The target is a PARP-type domain-containing protein from Flavobacteriaceae.

Target sequence: METIQSPTETKAIKDHKCDFCLGKIEKGTKYIKSVHKYDDIYSWKTHKQCSEIVSKLKMYDLCDEGVTTDNFIETIKEEYSDLMSNNQNEIYESKDFVLPNFQGQLQFVLSHYGVS

Starting nanobody, numbered sequentially along the chain: QVQLQESGGGLVQPGGSLRLSCTASESLSSFGFMGWYRQISGKERELVARIDIRKGTIDYSDSVKGRFTITRDNTKNTVYLQMNSLKRGDTAVYYCNAFLLKTLDDSLIWGQGTQVTVSS

This is the structural model for those sequences.
Amino acid sequence: METIQSPTETKAIKDHKCDFCLGKIEKGTKYIKSVHKYDDIYSWKTHKQCSEIVSKLKMYDLCDEGVTTDNFIETIKEEYSDLMSNNQNEIYESKDFVLPNFQGQLQFVLSHYGVS
Amino acid sequence: QVQLQESGGGLVQPGGSLRLSCTASESLSSFGFMGWYRQISGKERELVARIDIRKGTIDYSDSVKGRFTITRDNTKNTVYLQMNSLKRGDTAVYYCNAFLLKTLDDSLIWGQGTQVTVSS
């Protein structure tokens, strides 16, 4: 894989799907875009916060071939699991606990690291 | 679908021991944590013991520390709960659970539960 355009902040002129979290990048918001070549040329579009958490968790140190959707998701979920271990009284003893979906797990991790 | 299969429950006298097993249908490396919860009749489900699969960190509830031990065998995809010095207050349905790392949603899976009864 070759990087043709380095990650650059861009304003969305339409809705996009974040290639890290699979969530929506809303029209009118700023996001991170890069352009790559493998067999074909393709763009990689991510929320600013998803790109930021990749750096804060040093995900590129874990992956020789770069950070993919799948290893981003796995890394976020592993971090969520670790953080939930540290917040255990709420989880351990409440029948009202409901495990959030992936977007909720991601938001919990983002908040812990001060990513907005 | 990933499944958890529990075994080892039963009837035991106070002071006795039991060993619970929970076997996953895939490698334990697919999980962030696995653990044991219990539901005492008329009460909320509560943590008994949990292990972080990748870091090896273990948490016990205060009510079982020193009496219960969680261990694992990665080659058998199995987590164990050794329960010693059992008390009548340990009578409950015991559930194994696991947190899946590779799924977006429905990440927490549960076994069907196994009854442990401590009675003379």

All structures and binding effects described here were computed, and none was measured.

## Candidate 1

The first candidate combined Phe33→Trp, Asp52→Glu and Leu104→Glu. Phe33 had grazed the target's Ser81, Asp52 sat near its like-charged Asp82, and Leu104 packed against its Ile73 and Phe102. Under these substitutions, the predicted interface became far weaker, with no reliable pose. Placing a carboxylate on a hydrophobic patch was a plausible cause, though not separable from the other changes.

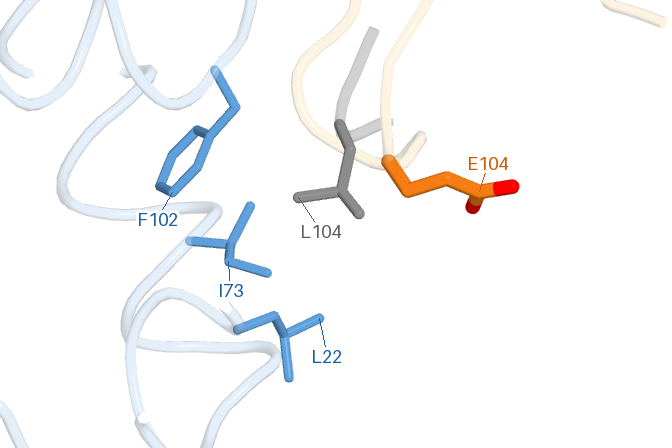
Leu104→Glu, overlaid on the earlier pose near Leu22, Ile73 and Phe102, with the old side chain gray, the new one orange and target residues blue. In every panel, a dashed line is a polar contact in that particular model; the text follows the consensus of the predictions, so the two can differ.

## Candidate 2

Next came Asp59→Gln, Lys102→Glu and Leu104→Met. Asp59 had brushed the target's Ser85 and Gln88, Lys102 lay against its Glu74, and Leu104 covered the hydrophobic patch. This form was predicted to grip far less tightly and could not be placed with confidence. Repulsion between the new glutamate and target Glu74 may have contributed.

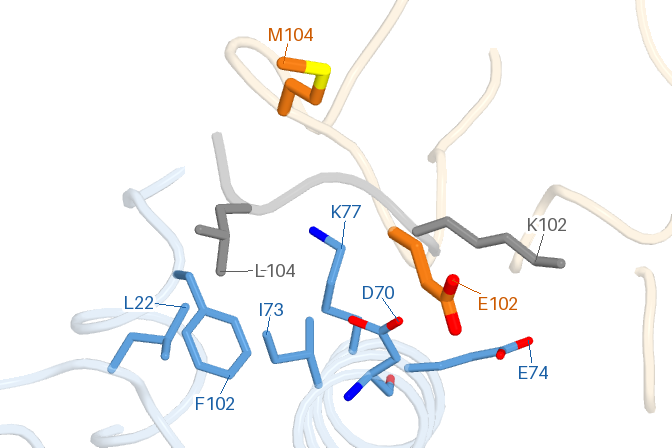
Leu104→Met and Lys102→Glu, overlaid on the earlier pose near target Ile73, Glu74 and Phe102.

## Candidate 3

Phe33→Leu, Lys55→Arg and Asn97→Ile were tried together. Phe33 had only skimmed target Ser81, Lys55 formed a salt bridge with target Asp82, and Asn97 had no steady partner. Binding rose, per the model, and this became the running best.

Leu33 now packed against the target's Tyr92, while Arg55 bridged to its Glu78 and Glu79 as well as Asp82. Ile97 made no lasting contact. The broad guanidinium group probably suited the cluster of carboxylates, although the gain belonged to the whole set.

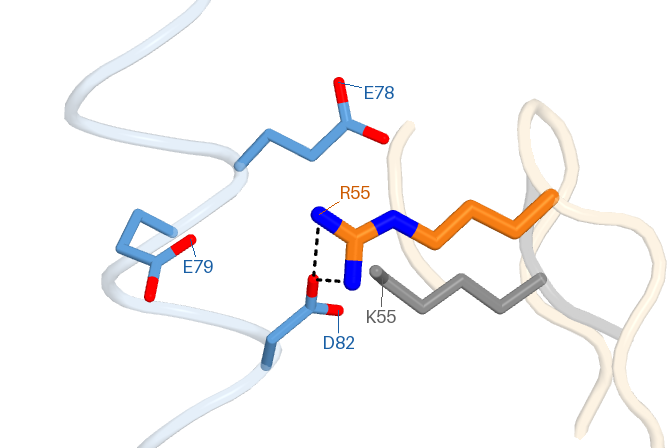
Lys55→Arg beside target Glu78, Glu79 and Asp82.

## Candidate 4

Phe99→Asn, Leu101→Gln and Leu108→Ile all fell in CDR3. Phe99 had packed against the target's Lys77, Tyr80, Ser81 and Leu99; Leu101 against its Glu74, Lys77 and Glu78; and Leu108 against its Tyr92 and Leu99. The modelled interface became much weaker, and no dependable pose emerged. The amides likely made poor replacements for nonpolar packing surfaces.

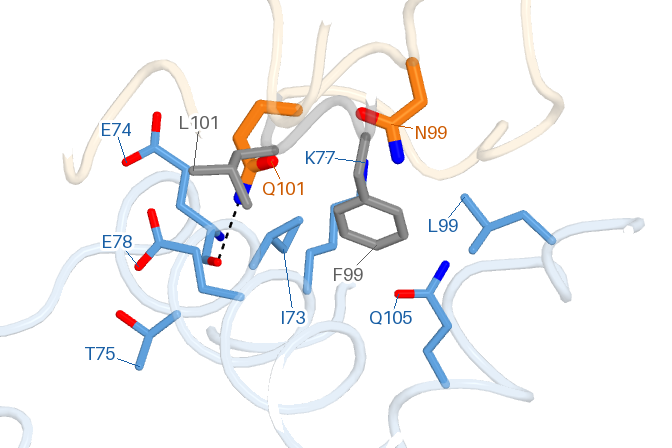
Leu101→Gln and Phe99→Asn near target Glu74, Lys77, Glu78 and Leu99.

## Candidate 5

This candidate carried Leu33→Ser, Leu101→Asp and Leu104→Thr. These leucines had rested, respectively, on the target's Tyr92, its Glu74–Glu78 stretch, and its Ile73 and Phe102, with Leu104 also hydrogen bonding to Phe102 backbone to backbone. The predicted grip was far looser and the placement uncertain. Each substitution removed hydrophobic surface, and Asp101 presumably faced the target's glutamates.

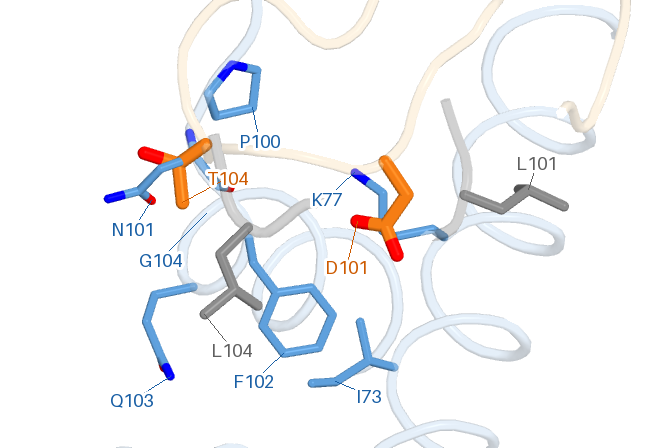
Leu101→Asp and Leu104→Thr, overlaid on the earlier pose near target Ile73, Lys77 and Phe102.

## Candidate 6

Ile97→Asn restored the starting residue at a position with no steady target contact. Binding dropped, per the model, so Ile97 stayed for now. Asn97 reached the target's Tyr92, but Leu100 lost its backbone hydrogen bond to target Lys77, and Leu108 left target Leu99. This suggested an indirect effect on how CDR3 sat.

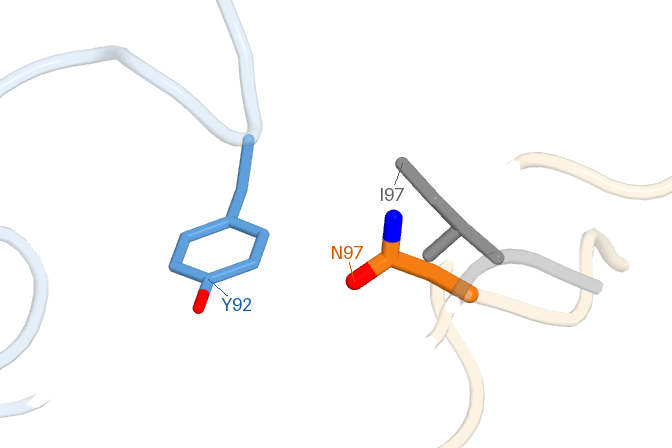
Ile97→Asn beside target Tyr92.

## Candidate 7

Arg54→His replaced a CDR2 residue that had formed a salt bridge with target Glu74 and leaned on target Glu78. The predicted interface became far weaker, leaving no trustworthy pose. Histidine is shorter and mostly uncharged at neutral pH, so it probably could not stand in for arginine against these acids.

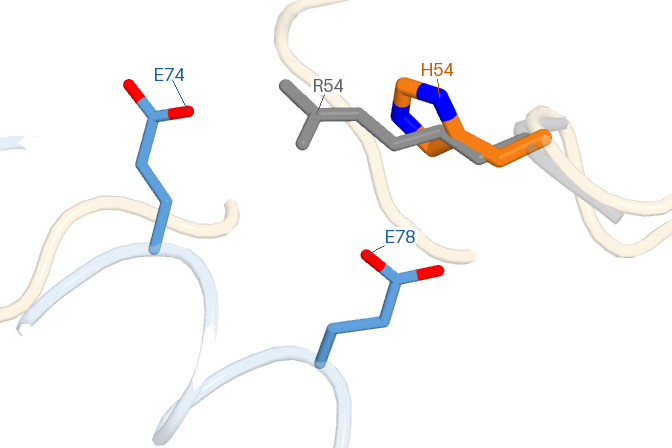
Arg54→His, overlaid on the earlier pose near target Glu74 and Glu78.

## Candidate 8

Lys102→Arg kept the positive charge on a side chain lying against target Glu74. The Arg102 form was predicted to grip much less tightly, and its position on the target was unresolved. The old contact did not explain so large a loss, but charge alone seemed insufficient here.

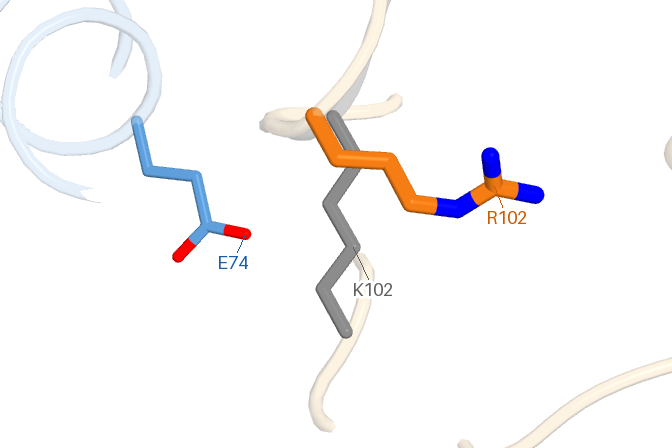
Lys102→Arg beside target Glu74.

## Candidate 9

Leu108→Val shortened a residue packed against the target's Tyr92 and Leu99. Binding fell sharply, per the model, with no convincing pose. Valine is still hydrophobic, so the likely problem was fit: it has less reach and branches closer to the backbone.

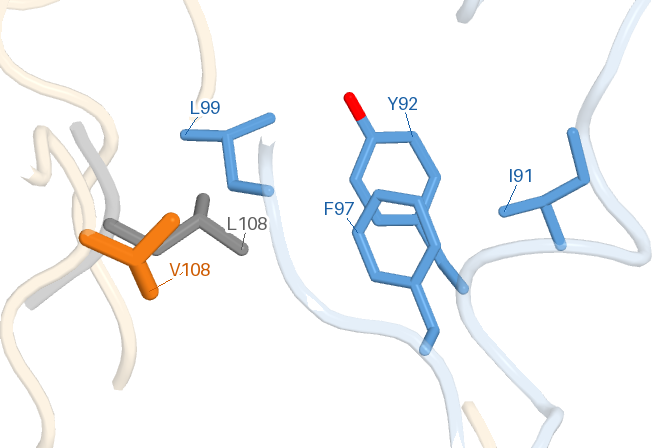
Leu108→Val near target Ile91, Tyr92, Phe97 and Leu99.

## Candidate 10

Lys102→Asn put a short, neutral amide where lysine had met target Glu74. The computed interface became far weaker and the pose unreliable. Taken with the arginine result, this suggested that lysine's long, slender shape mattered, perhaps together with its charge.

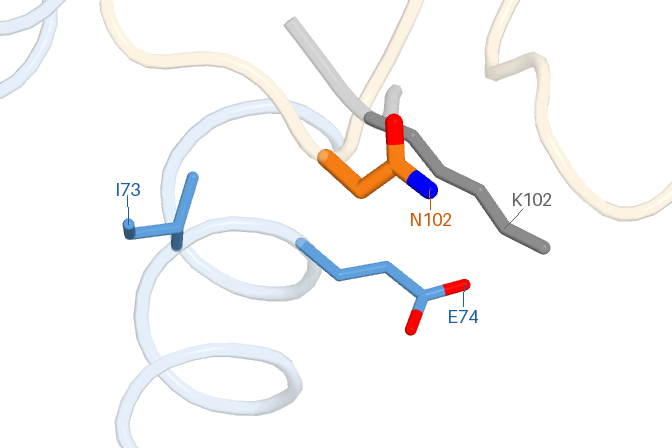
Lys102→Asn near target Ile73 and Glu74.

## Candidate 11

Leu100→Tyr, Ser107→Gln and Leu108→Phe enlarged three CDR3 side chains. Leu100's backbone had hydrogen bonded to target Lys77, Ser107 to target Lys77 and Gln105, and Leu108 had packed on target Tyr92 and Leu99. This form gripped far less tightly in the prediction and found no clear seat. Crowding was a possible reason, though no single substitution could be blamed.

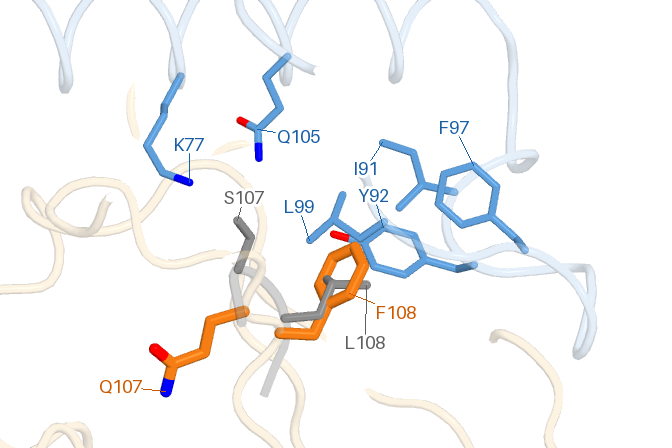
Leu108→Phe and Ser107→Gln near target Lys77, Tyr92, Leu99 and Gln105.

## Candidate 12

Phe99→Thr removed the ring that had nestled among the target's Lys77, Tyr80, Ser81 and Leu99. Modelled binding dropped steeply, and no credible pose remained. A small polar side chain probably left that space unfilled, which would also fit the earlier result with asparagine.

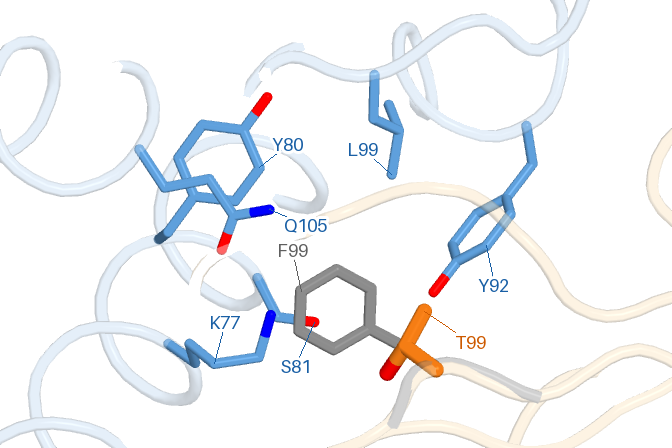
Phe99→Thr, overlaid on the earlier pose near target Lys77, Tyr80, Ser81 and Leu99.

## Candidate 13

Leu33→Ile, Arg50→Ser and Leu104→Tyr came together. Leu33 had touched target Tyr92, Arg50 had packed on target Ser85 and hydrogen bonded to its backbone, and Leu104 had covered target Ile73 and Phe102. The predicted interface became much weaker, without a well-defined pose. Either the lost reach of Arg50 or the reshaped hydrophobic contacts could have been responsible.

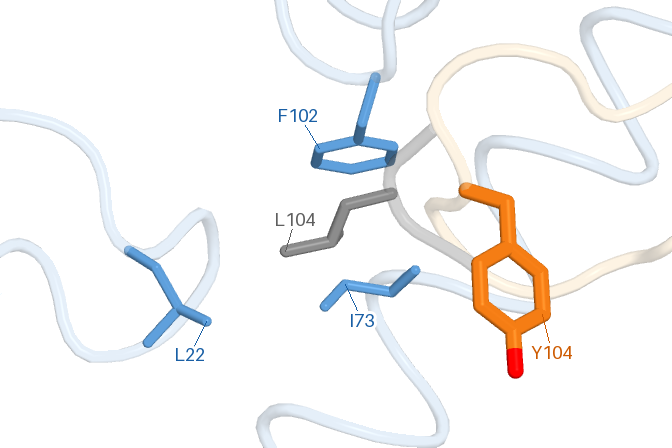
Leu104→Tyr, overlaid on the earlier pose near target Leu22, Ile73 and Phe102.

## Candidate 14

Arg50→Val, Leu104→Ser and Ser107→Gly each shrank a side chain. The originals had engaged the target's Ser85, its Ile73 and Phe102, and its Lys77 and Gln105, respectively. The computed grip was far looser, and the binder could not be reliably positioned. Giving up contacts at several sites at once may have cost too much.

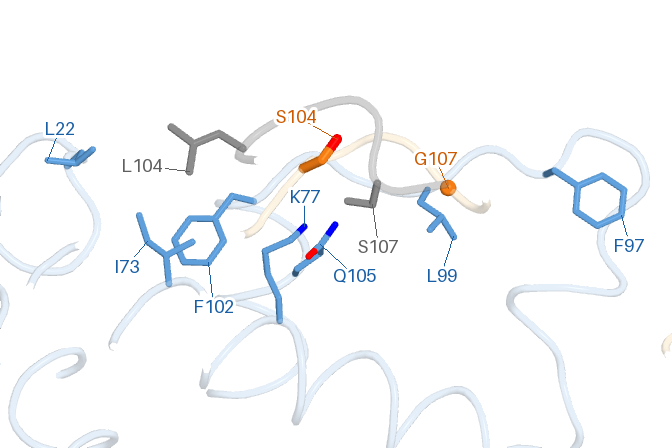
Leu104→Ser and Ser107→Gly, overlaid on the earlier pose near target Ile73, Lys77, Phe102 and Gln105.

## Candidate 15

Asp52→Arg, Thr57→Ile and Ile97→Asn were tried as a set. Asp52 had sat close to the target's Glu78 and Asp82, while the other two had no steady partners. Binding rose, per the model, and all three entered the running best.

Arg52 hydrogen bonded to target Asn86, Ile57 made no lasting contact, and Asn97 grazed target Tyr92. Elsewhere, Leu33 gained packing on target Ser81 and Leu47 a backbone hydrogen bond to target Glu93, while the bonds from Leu100 to target Lys77 and Ser107 to target Gln105 disappeared. Since Asn97 alone had been unfavorable, relief of charge repulsion at position 52 was the likeliest explanation, though it was never isolated.

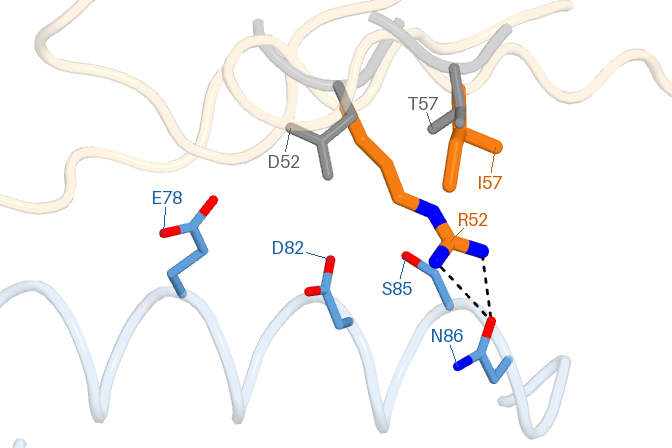
Asp52→Arg and Thr57→Ile near target Glu78, Asp82, Ser85 and Asn86.

## Candidate 16

Leu101→Lys introduced a charge where leucine had packed against the target's Lys77 and Glu78. The predicted interface became far weaker, with no secure pose. Glutamine and aspartate had also appeared here in much weaker candidates, so this position probably needed nonpolar packing against the carbon stems of those charged target residues.

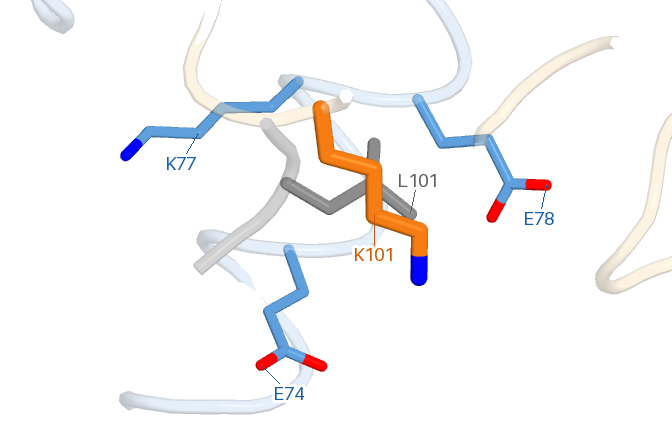
Leu101→Lys near target Glu74, Lys77 and Glu78.

## Candidate 17

This candidate combined Arg50→Val, Arg55→Ile and Ser107→Pro. Arg50 had engaged target Ser85, Arg55 had bridged to target Glu78, Glu79 and Asp82, and Ser107 had hydrogen bonded to target Lys77. The form was predicted to grip much less tightly, and its pose was doubtful. Removing two arginines from an acidic face was a plausible cause, and proline may also have strained the loop.

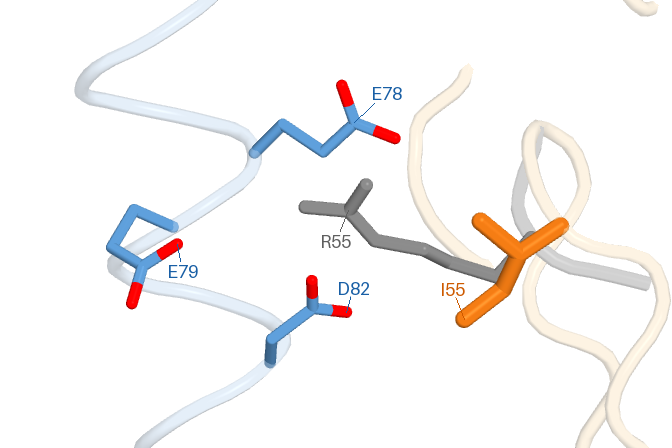
Arg55→Ile, overlaid on the earlier pose near target Glu78, Glu79 and Asp82.

## Candidate 18

Ser107→Gly, on its own, removed the side chain at a position hydrogen bonded to target Lys77. Binding rose, per the model, making this the running best.

Gly107 only brushed that lysine, and Thr103 lost its backbone bond to it. However, Leu33 gained packing on target Ile91, Arg52 settled against target Ser85, and Arg54 added a salt bridge to target Glu78. Glycine's backbone freedom may have let the binder seat better. The loss in candidate 14 therefore probably came from its other substitutions.

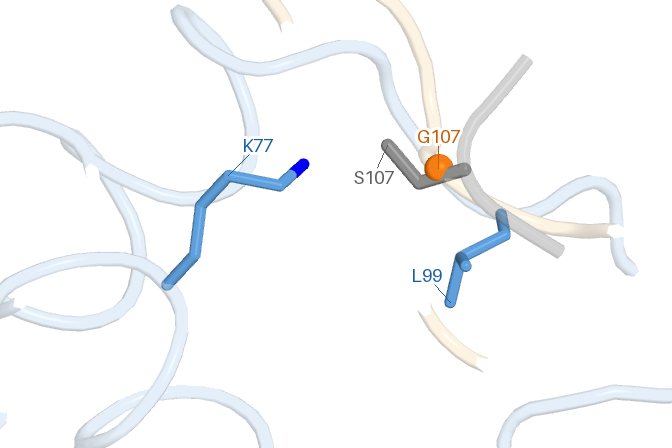
Ser107→Gly near target Lys77 and Leu99.

## Candidate 19

Arg54→Lys, Phe99→Leu and Leu108→Met each preserved general chemical character. Arg54 had bridged to the target's Glu74 and Glu78, Phe99 had packed on its Lys77, Ser81, Tyr92, Leu99 and Gln105, and Leu108 on its Tyr92 and Leu99. The modelled interface became far weaker and lacked a reliable pose. Side-chain shape apparently mattered at one or more of these positions.

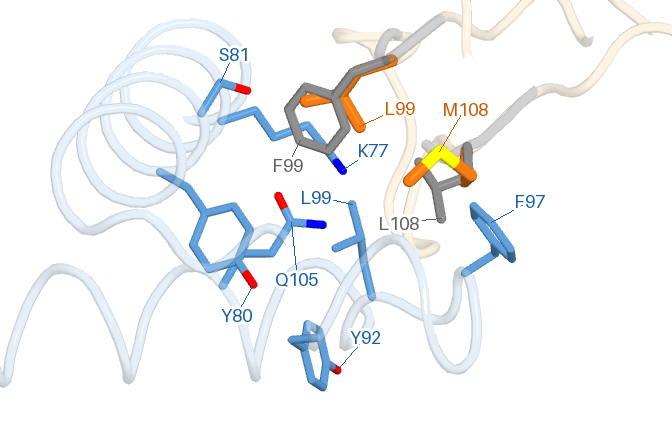
Phe99→Leu and Leu108→Met near target Lys77, Tyr80, Tyr92 and Leu99.

## What this target wants

The overall best was candidate 18, which carried Phe33→Leu, Asp52→Arg, Lys55→Arg, Thr57→Ile and Ser107→Gly. It had a confidently modelled interface and was predicted to bind far better than the start.

Final sequence: QVQLQESGGGLVQPGGSLRLSCTASESLSSFGLMGWYRQISGKERELVARIRIRRGIIDYSDSVKGRFTITRDNTKNTVYLQMNSLKRGDTAVYYCNAFLLKTLDDGLIWGQGTQVTVSS

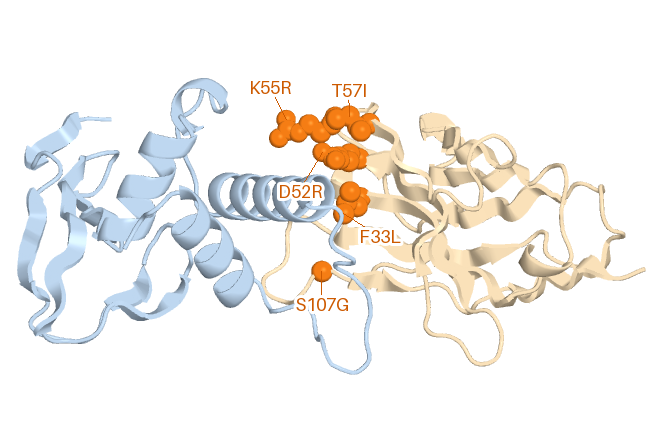
The whole final complex, with the target pale blue, the binder pale orange and side chains that differ from the start as orange spheres.

The predictions favored a positively charged CDR2 facing the target's acidic helix. Binder Arg52, Arg54 and Arg55 together paired with target Glu74, Glu78 and Asp82, while Arg50 rested on target Ser85.

They also favored closely fitted hydrophobic side chains: binder Phe99 between the target's helix and its Leu99, Leu101 along the helix, Leu104 on target Ile73 and Phe102, and Leu33 and Leu108 around target Tyr92, joined by framework Tyr37 and Trp110. The case for Leu33 and Leu104 rested only on combined substitutions. In CDR3, lysine was preferred at 102 and glycine at 107, and the backbone at 104–106 hydrogen bonded to the target's Lys77, Phe102 and Gln105.

The predictions argued against acidic residues facing the helix, polar or charged replacements at binder positions 99 and 101, and histidine at 54. Even conservative swaps, such as arginine at 102 or valine at 108, carried large predicted losses.